Engineer: The target is UPF0102 protein BN491_01312, from Eubacteriales.

Target sequence: MERLNIENGSKQQRIGARGERLARLYLRLHGYRILQRNYRVAHKEIDIIAKKGSTVAFVEVKTALDSKELPPMLRVGSAKRANMAYAAKYFAANYRQKAVYYRFDIIEVILSEHKIRHIENAFTI

Starting minibinder: MTEEEKLAKLDKIIDHVSDESFEAAAARIKEIKANGKKGVPFTVTLKAGDDEHTIKFTNDFSYYDNQ

Folding the sequences together gives this model.
Amino acid sequence: MERLNIENGSKQQRIGARGERLARLYLRLHGYRILQRNYRVAHKEIDIIAKKGSTVAFVEVKTALDSKELPPMLRVGSAKRANMAYAAKYFAANYRQKAVYYRFDIIEVILSEHKIRHIENAFTI
Amino acid sequence: MTEEEKLAKLDKIIDHVSDESFEAAAARIKEIKANGKKGVPFTVTLKAGDDEHTIKFTNDFSYYDNQ
Repeated sequence: MERLNIENGSKQQRIGARGERLARLYLRLHGYRILQRNYRVAHKEIDIIAKKGSTVAFVEVKTALDSKELPPMLRVGSAKRANMAYAAKYFAANYRQKAVYYRFDIIEVILSEHKIRHIENAFTI
Repeated sequence: MTEEEKLAKLDKIIDHVSDESFEAAAARIKEIKANGKKGVPFTVTLKAGDDEHTIKFTNDFSYYDNQ
């Protein structure tokens, strides 16, 4: 019984990891180059940092097995936005590329429906 | 095909997609976006060895703040 409960938690981890891998494939198919995965600064994390042309996208991946399990995707919470902004600012300061534009995106992955929705410019700092 | 079997097949595609299939899908996506309407779903077929899997993408879609 306890092993089944632990297995359910591990199943959620595998679902999330699968969603992130699929999101990276999606981005590569759309011409993005993946710069970083699971980028972390001071315990703040960005799931994917990807570049296409002169745009660098900081991407939050939201994965659900079923669309009924996803909360509304209208906003990323203010605490999460602040955490991503902190890590993104650090990345940008160290990236040192001229003439690049930075953007925050959401990729929603619904595994049972085999659906990916990419929300460009989902929020600003 | 069960959901678990679909996910396992998807994992194989993600890990082992052929270069030819990847480039064909990327070229198709590029053409759809050049001609396409935002928010219109389309499908992409990817191959890994003899295995084939179709994934549904919604076109790139800017978040429109409807607050």

Analyst: All structures and effects on binding here are computed predictions, not measurements.

Engineer: Tell me what leucine in place of the binder's Ile29, methionine in place of Ile55 and phenylalanine in place of Asp65 do to affinity.

Analyst: They lower predicted affinity. Leu29, in the second helix, still meets target Leu29 and His30. Met55, on the second strand, reaches target Leu25, while Phe65, in a loop, finds no lasting partner. The binder sits differently, and no single mutation can be blamed. Only improvements carry forward, so these are dropped.

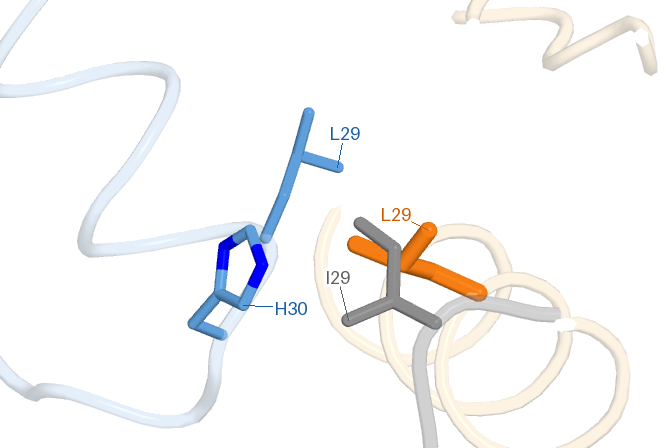
Leucine (orange) in place of Ile29 (gray), beside target Leu29 and His30 (blue). Only one of the repeated predictions is pictured each time, with dashes for its possible hydrogen bonds; a bond that most other predictions lack is treated as absent in the text.

Engineer: Consider aspartate in place of Asn59. Does it raise, lower or preserve binding?

Analyst: It roughly preserves predicted binding. This second-strand asparagine has no stable contact, and aspartate only grazes target Arg117 and His118.

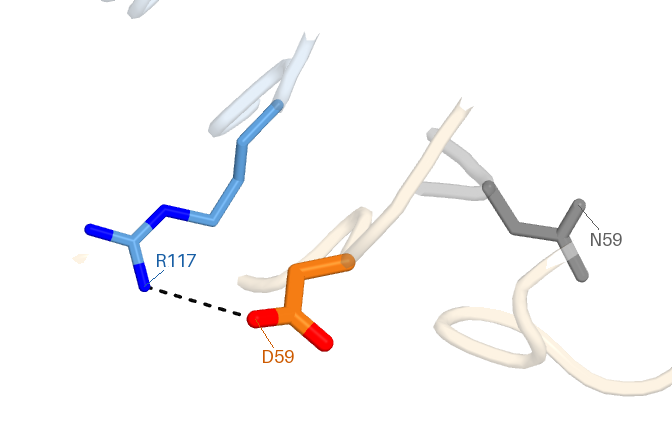
Aspartate in place of Asn59 near target Arg117, with the old binder overlaid on the new pose.

Engineer: How would arginine in place of Glu3, valine in place of Ile14 and tyrosine in place of Phe22 change engagement?

Analyst: Modelled engagement is about unchanged. In the first helix, Arg3 adds a salt bridge to target Asp66, and Val14 still meets target Arg21 and Leu22. In the second, Tyr22 keeps a ring against target Leu25, Arg28 and Leu29, and hydrogen-bonds to that arginine's backbone. Binder Ala26 and Leu46 lose target Leu29, perhaps offsetting the additions.

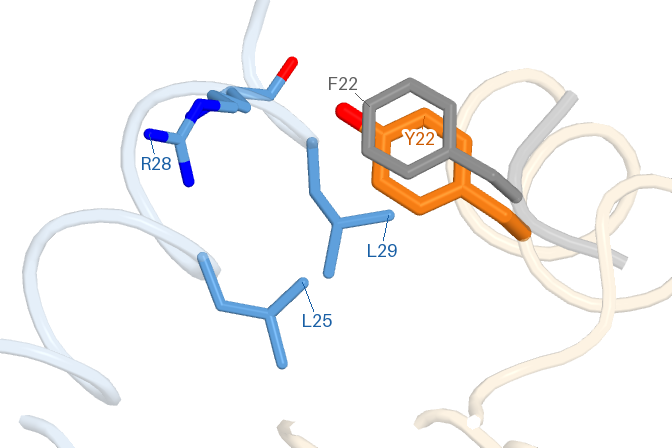
Tyrosine in place of Phe22, beside target Leu25, Arg28 and Leu29.

Engineer: Would valine in place of Ile14, aspartate in place of Phe22 and phenylalanine in place of Tyr63 be a gain or a loss?

Analyst: A large predicted loss, with no reliable bound structure. Putting a charge where Phe22 covered target leucines is a plausible cause, though the loop's Tyr63, which touched target Ala122, changes too.

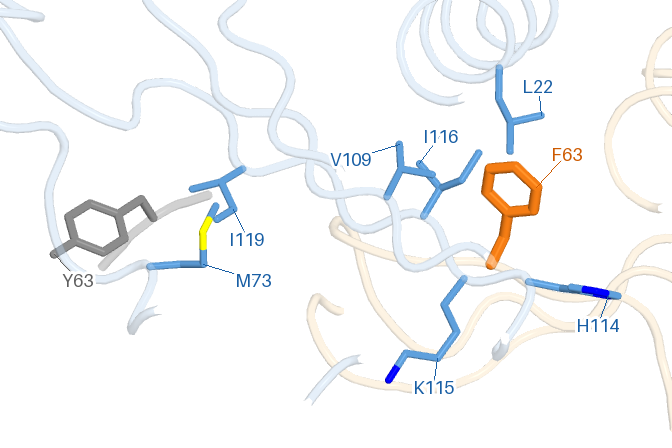
Phenylalanine in place of Tyr63, overlaid on the earlier pose, with target Met73, Ile116 and Ile119.

Engineer: Compared with the best design so far, does phenylalanine in place of Ile14 improve binding?

Analyst: No, predicted binding declines. The ring keeps target Arg21 and Leu22 and adds Arg18, but binder Asp11 loses its salt bridge to target Arg21. The extra bulk may disturb that pairing.

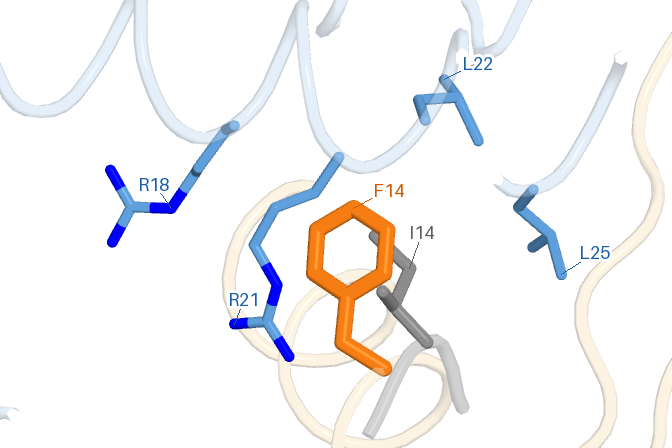
Phenylalanine in place of Ile14, beside target Arg18, Arg21, Leu22 and Leu25.

Engineer: Tell me what glutamate in place of Leu10 does to affinity.

Analyst: It sharply lowers predicted affinity. The first-helix leucine lay against target Leu22 and Leu111, and glutamate holds neither. The binder shifts, losing contacts from its Glu3, Leu7 and Ile14 too. This greasy patch seems unsuited to a carboxylate, which is costly to remove from water.

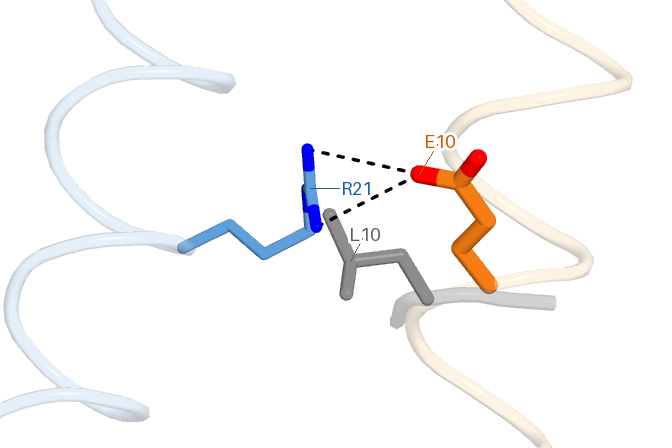
Glutamate in place of Leu10 near target Arg21, with the old binder overlaid on the new pose.

Engineer: Consider glutamine in place of Lys6, methionine in place of Phe22 and serine in place of His53. Do they raise, lower or preserve binding?

Analyst: They lower it in the prediction. Gln6 only brushes the target, and Ser53 gains a hydrogen bond to target His114. Met22 keeps target Leu25 and Leu29 but loses Arg28, so the missing ring may matter, though its effect is not isolated.

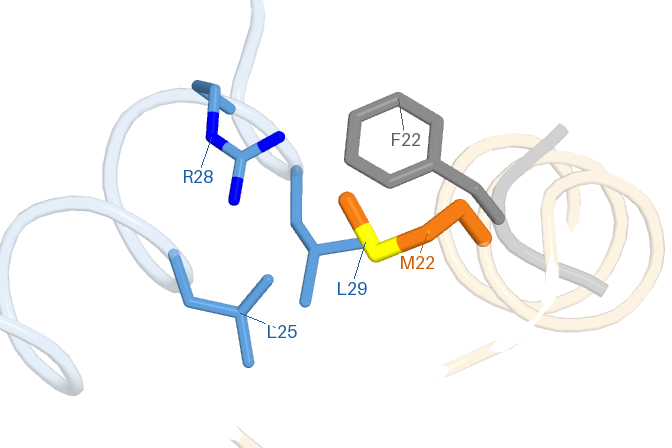
Methionine in place of Phe22, with target Leu25, Arg28 and Leu29.

Engineer: How would arginine in place of Ile14, glutamate in place of Phe22 and isoleucine in place of Ala26 change engagement?

Analyst: They greatly weaken modelled engagement, leaving the binder's placement uncertain. Two nonpolar contacts become charged, and Ile26 may crowd target Leu29, where alanine fitted. Any of them could contribute.

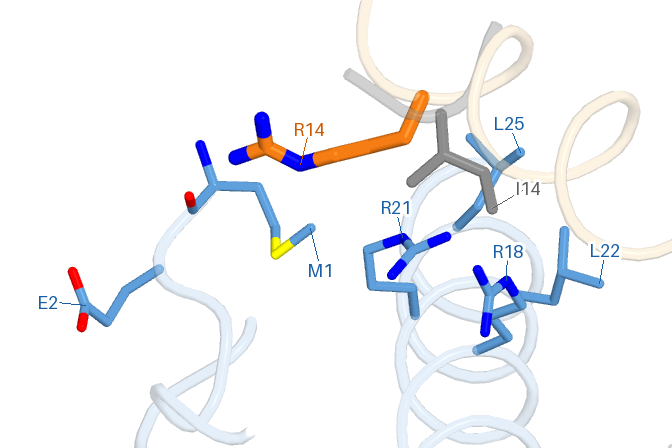
Arginine in place of Ile14, with target Arg18, Arg21, Leu22 and Leu25.

Engineer: Would methionine in place of Leu7, isoleucine in place of Ala26 and alanine in place of Phe57 be a gain or a loss?

Analyst: A large computed loss, without a trustworthy complex. Leu7 touched target Arg18, Leu65 and Leu111, while the second strand's Phe57 spanned target Tyr26, Leu29, His30 and Ile116. Alanine cannot fill that space, a likely but unisolated cause.

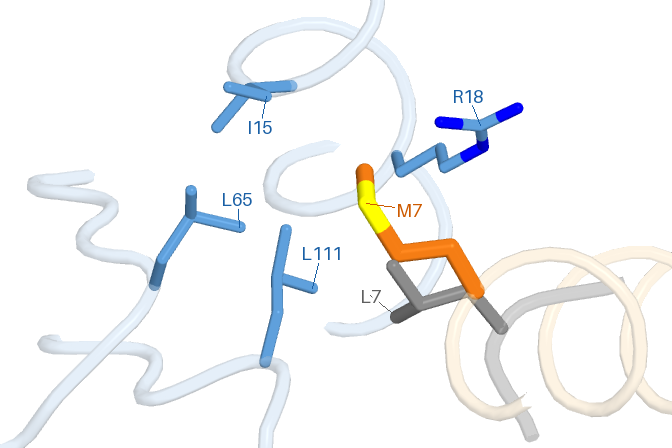
Methionine in place of Leu7, with target Ile15, Arg18, Leu65 and Leu111.

Engineer: Does leucine in place of Ile29, alone, improve on the best design so far?

Analyst: No, predicted binding declines steeply, and no dependable arrangement emerges. Isoleucine's branching may fit target Leu29 and His30 particularly well. The contacts don't explain why the earlier triple mutant containing this leucine suffers less.

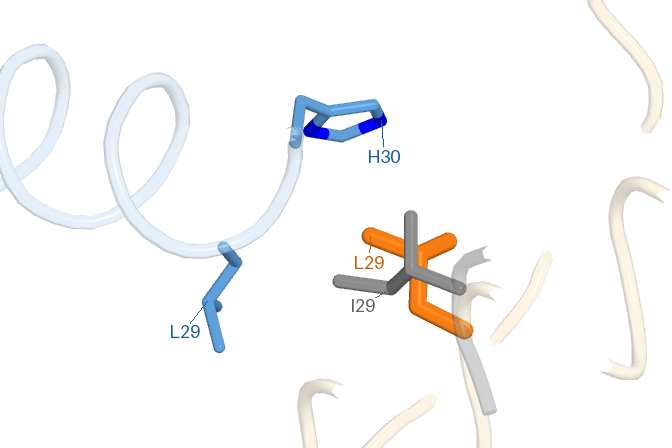
Leucine in place of Ile29, with target Leu29 and His30.

Engineer: Tell me what leucine in place of Phe22 does to affinity.

Analyst: It greatly lowers expected affinity, and the binder cannot be placed with confidence. Being nonpolar seems insufficient here: the surface of target Leu25, Arg28 and Leu29 apparently favors a broad, flat ring.

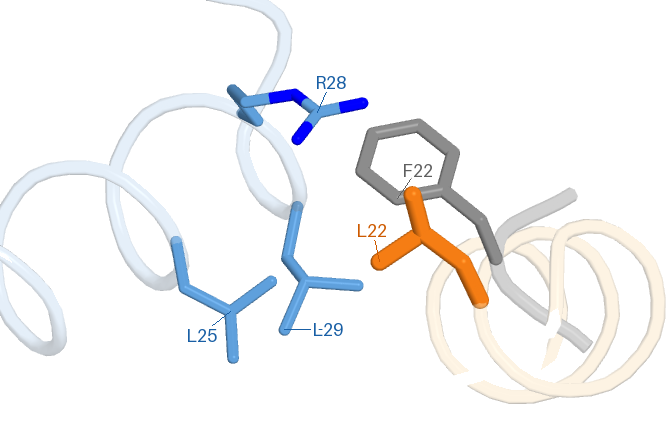
Leucine in place of Phe22, with target Leu25, Arg28 and Leu29.

Engineer: Consider phenylalanine in place of Ile29. Does it raise, lower or preserve binding?

Analyst: It lowers predicted binding severely. The ring adds target Tyr26 to the old contacts, but the binder moves, and its Ala26 and Leu46 come off target Leu29. Again, isoleucine's shape seems to matter.

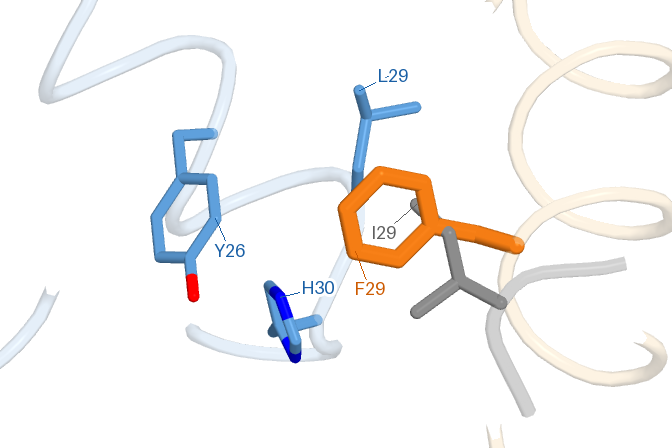
Phenylalanine in place of Ile29, beside target Tyr26, Leu29 and His30.

Engineer: How would leucine in place of Lys56 change engagement?

Analyst: Computed engagement stays about the same. Both residues lie against target Lys115 and pair with target His114 and Ile116 through backbone hydrogen bonds, which probably explains this strand position's tolerance.

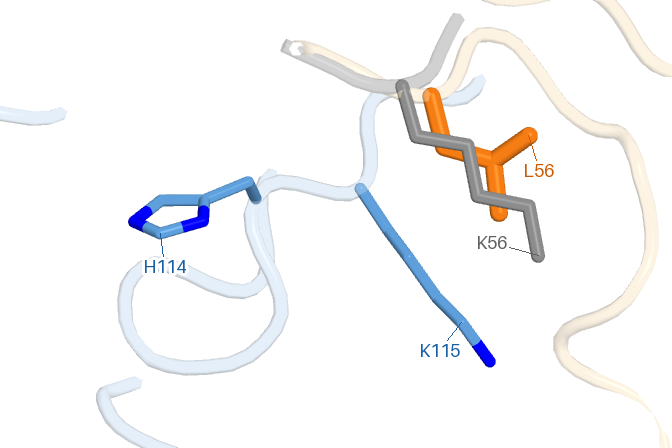
Leucine in place of Lys56, beside target His114 and Lys115.

Engineer: Would glutamate in place of Asp11 be a gain or a loss?

Analyst: A predicted loss. The salt bridges from the first helix to target Arg18 and Arg21 survive, but the binder docks differently, perhaps to accommodate the longer side chain.

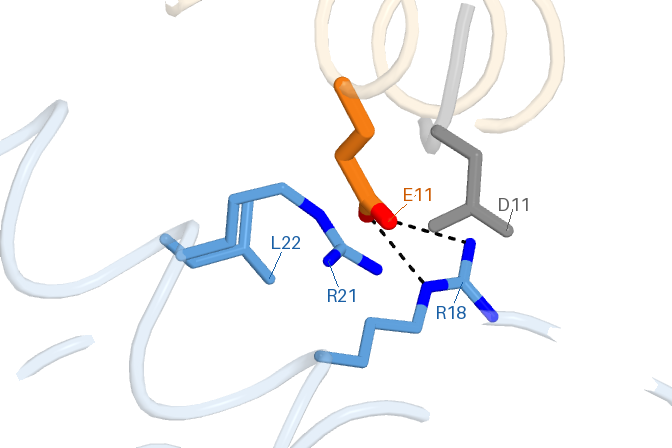
Glutamate in place of Asp11, with target Arg18, Arg21 and Leu22.

Engineer: Against the best design so far, still the starting one, does isoleucine in place of Thr58 improve binding?

Analyst: Yes, predicted binding improves. Isoleucine keeps threonine's backbone bond to target Ile116, adds one to His118, and rests against target Lys115 and Arg117. It likewise suits a strand, and its larger nonpolar surface probably covers those side chains' carbon stems. Ile58 carries forward.

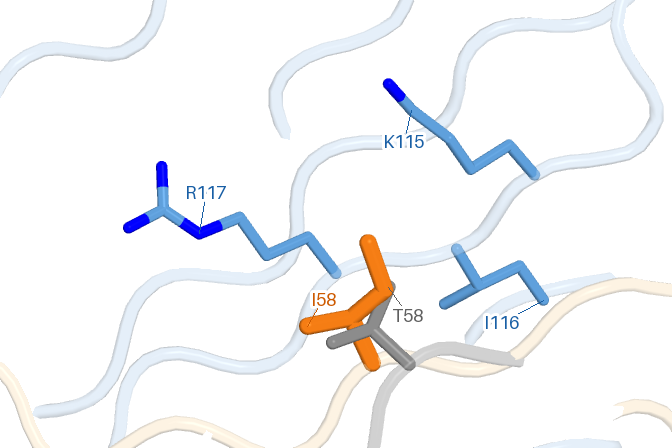
Isoleucine in place of Thr58, beside target Lys115, Ile116 and Arg117.

Engineer: Tell me what leucine in place of Tyr64 does to affinity.

Analyst: Predicted affinity is about unchanged. The loop tyrosine touched target Phe123 and hydrogen-bonded to Thr124, whereas leucine only skims target Met73, Leu74 and Ala122. The old contacts appear dispensable.

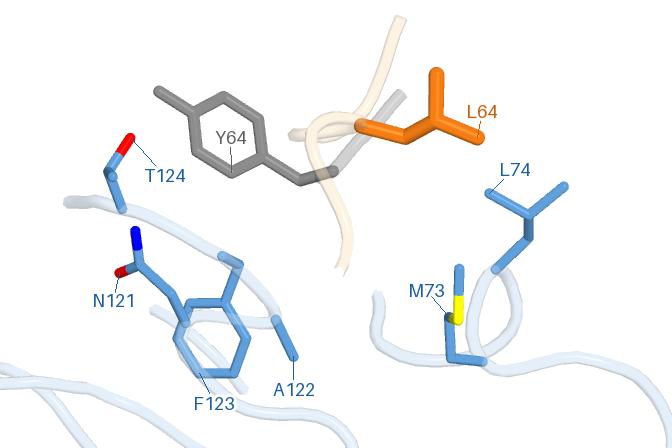
Leucine in place of Tyr64, with target Met73, Leu74, Ala122, Phe123 and Thr124.

Engineer: Consider alanine in place of Lys56, proline in place of Asp60 and asparagine in place of Ser62. Do they raise, lower or preserve binding?

Analyst: They lower modelled binding. Ala56 keeps its backbone bonds, and Asn62 meets target Asn121. In the best design so far, Asp60 forms a salt bridge with target Arg117 and a backbone bond with target His118. Proline loses both and, lacking an amide hydrogen, may interrupt the strand pairing.

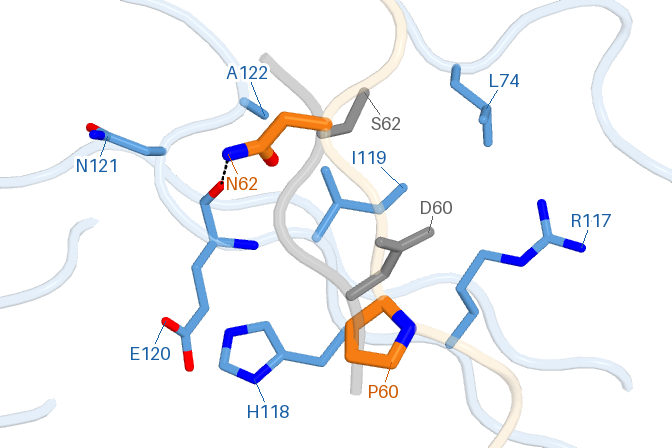
Proline in place of Asp60 and asparagine in place of Ser62, with target Arg117, His118 and Asn121.

Engineer: How would methionine in place of Lys6, phenylalanine in place of Leu10 and valine in place of Asp60 change engagement?

Analyst: They strengthen predicted engagement. Where lysine hardly reached the target, Met6 meets target Leu111 and Ser112. Phe10 extends beyond target Leu22 to Leu111 and His114. Val60 gives up the salt bridge but covers target Ile119 and adds a backbone bond to target Glu120, as does binder Ser62. All three mutations carry forward, with the credit undivided.

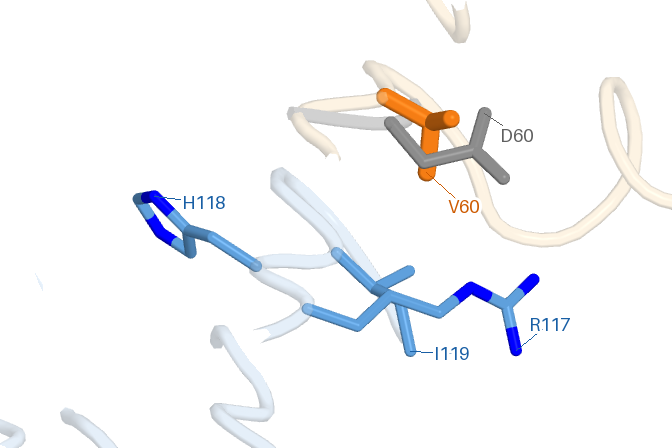
Valine in place of Asp60, beside target Arg117, His118 and Ile119.

Engineer: Does restoring aspartate in place of Val60 improve on the best design so far?

Analyst: No, predicted binding falls sharply. The binder shifts, Asp60 makes no lasting contact, and binder Asn59 loses hydrogen bonds to target Tyr26 and His118. Valine matters in this setting, probably by favoring strand pairing. The contacts leave unclear why earlier designs accommodate aspartate.

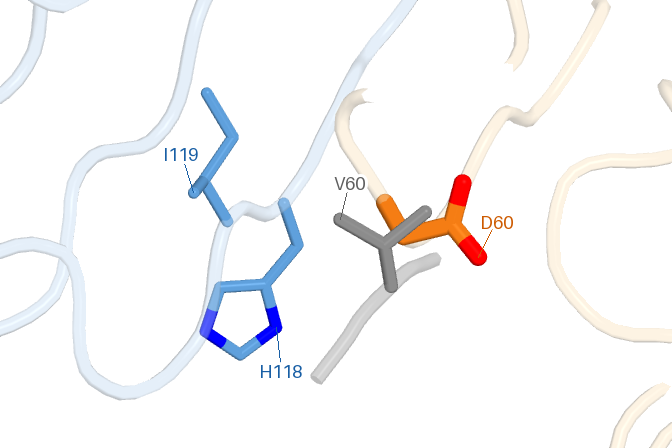
Aspartate in place of Val60, with target His118 and Ile119.

Engineer: Which design is best overall?

Analyst: The one with Met6, Phe10, Ile58 and Val60, predicted to bind far better than the start, with a confidently modelled interface.

Final sequence: MTEEEMLAKFDKIIDHVSDESFEAAAARIKEIKANGKKGVPFTVTLKAGDDEHTIKFINVFSYYDNQ

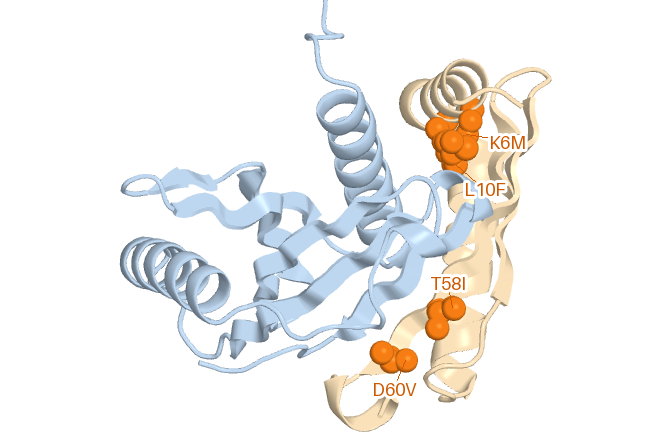
The final complex, with the target pale blue, the binder pale orange and the mutated side chains as orange spheres.

Engineer: What does this target want from a binder?

Analyst: The predictions favor a strand paired along target His114 to Glu120, with nonpolar, beta-branched residues at binder positions 58 and 60. Against the target helix spanning Leu25 to His30, they favor an aromatic ring at binder position 22, isoleucine at 29 and probably phenylalanine at 57. On the binder's first helix, they favor a large nonpolar residue at 10, perhaps helped by methionine at 6, a compact branched one at 14, and aspartate at 11 facing target Arg18 and Arg21. Binder positions 56 and 64 seem more forgiving.

They disfavor charges on the nonpolar patches, extra bulk at binder positions 14 and 29, and probably proline in the pairing strand. Even conservative swaps at 11 and 29 cost predicted binding, so shape deserves as much care as chemistry.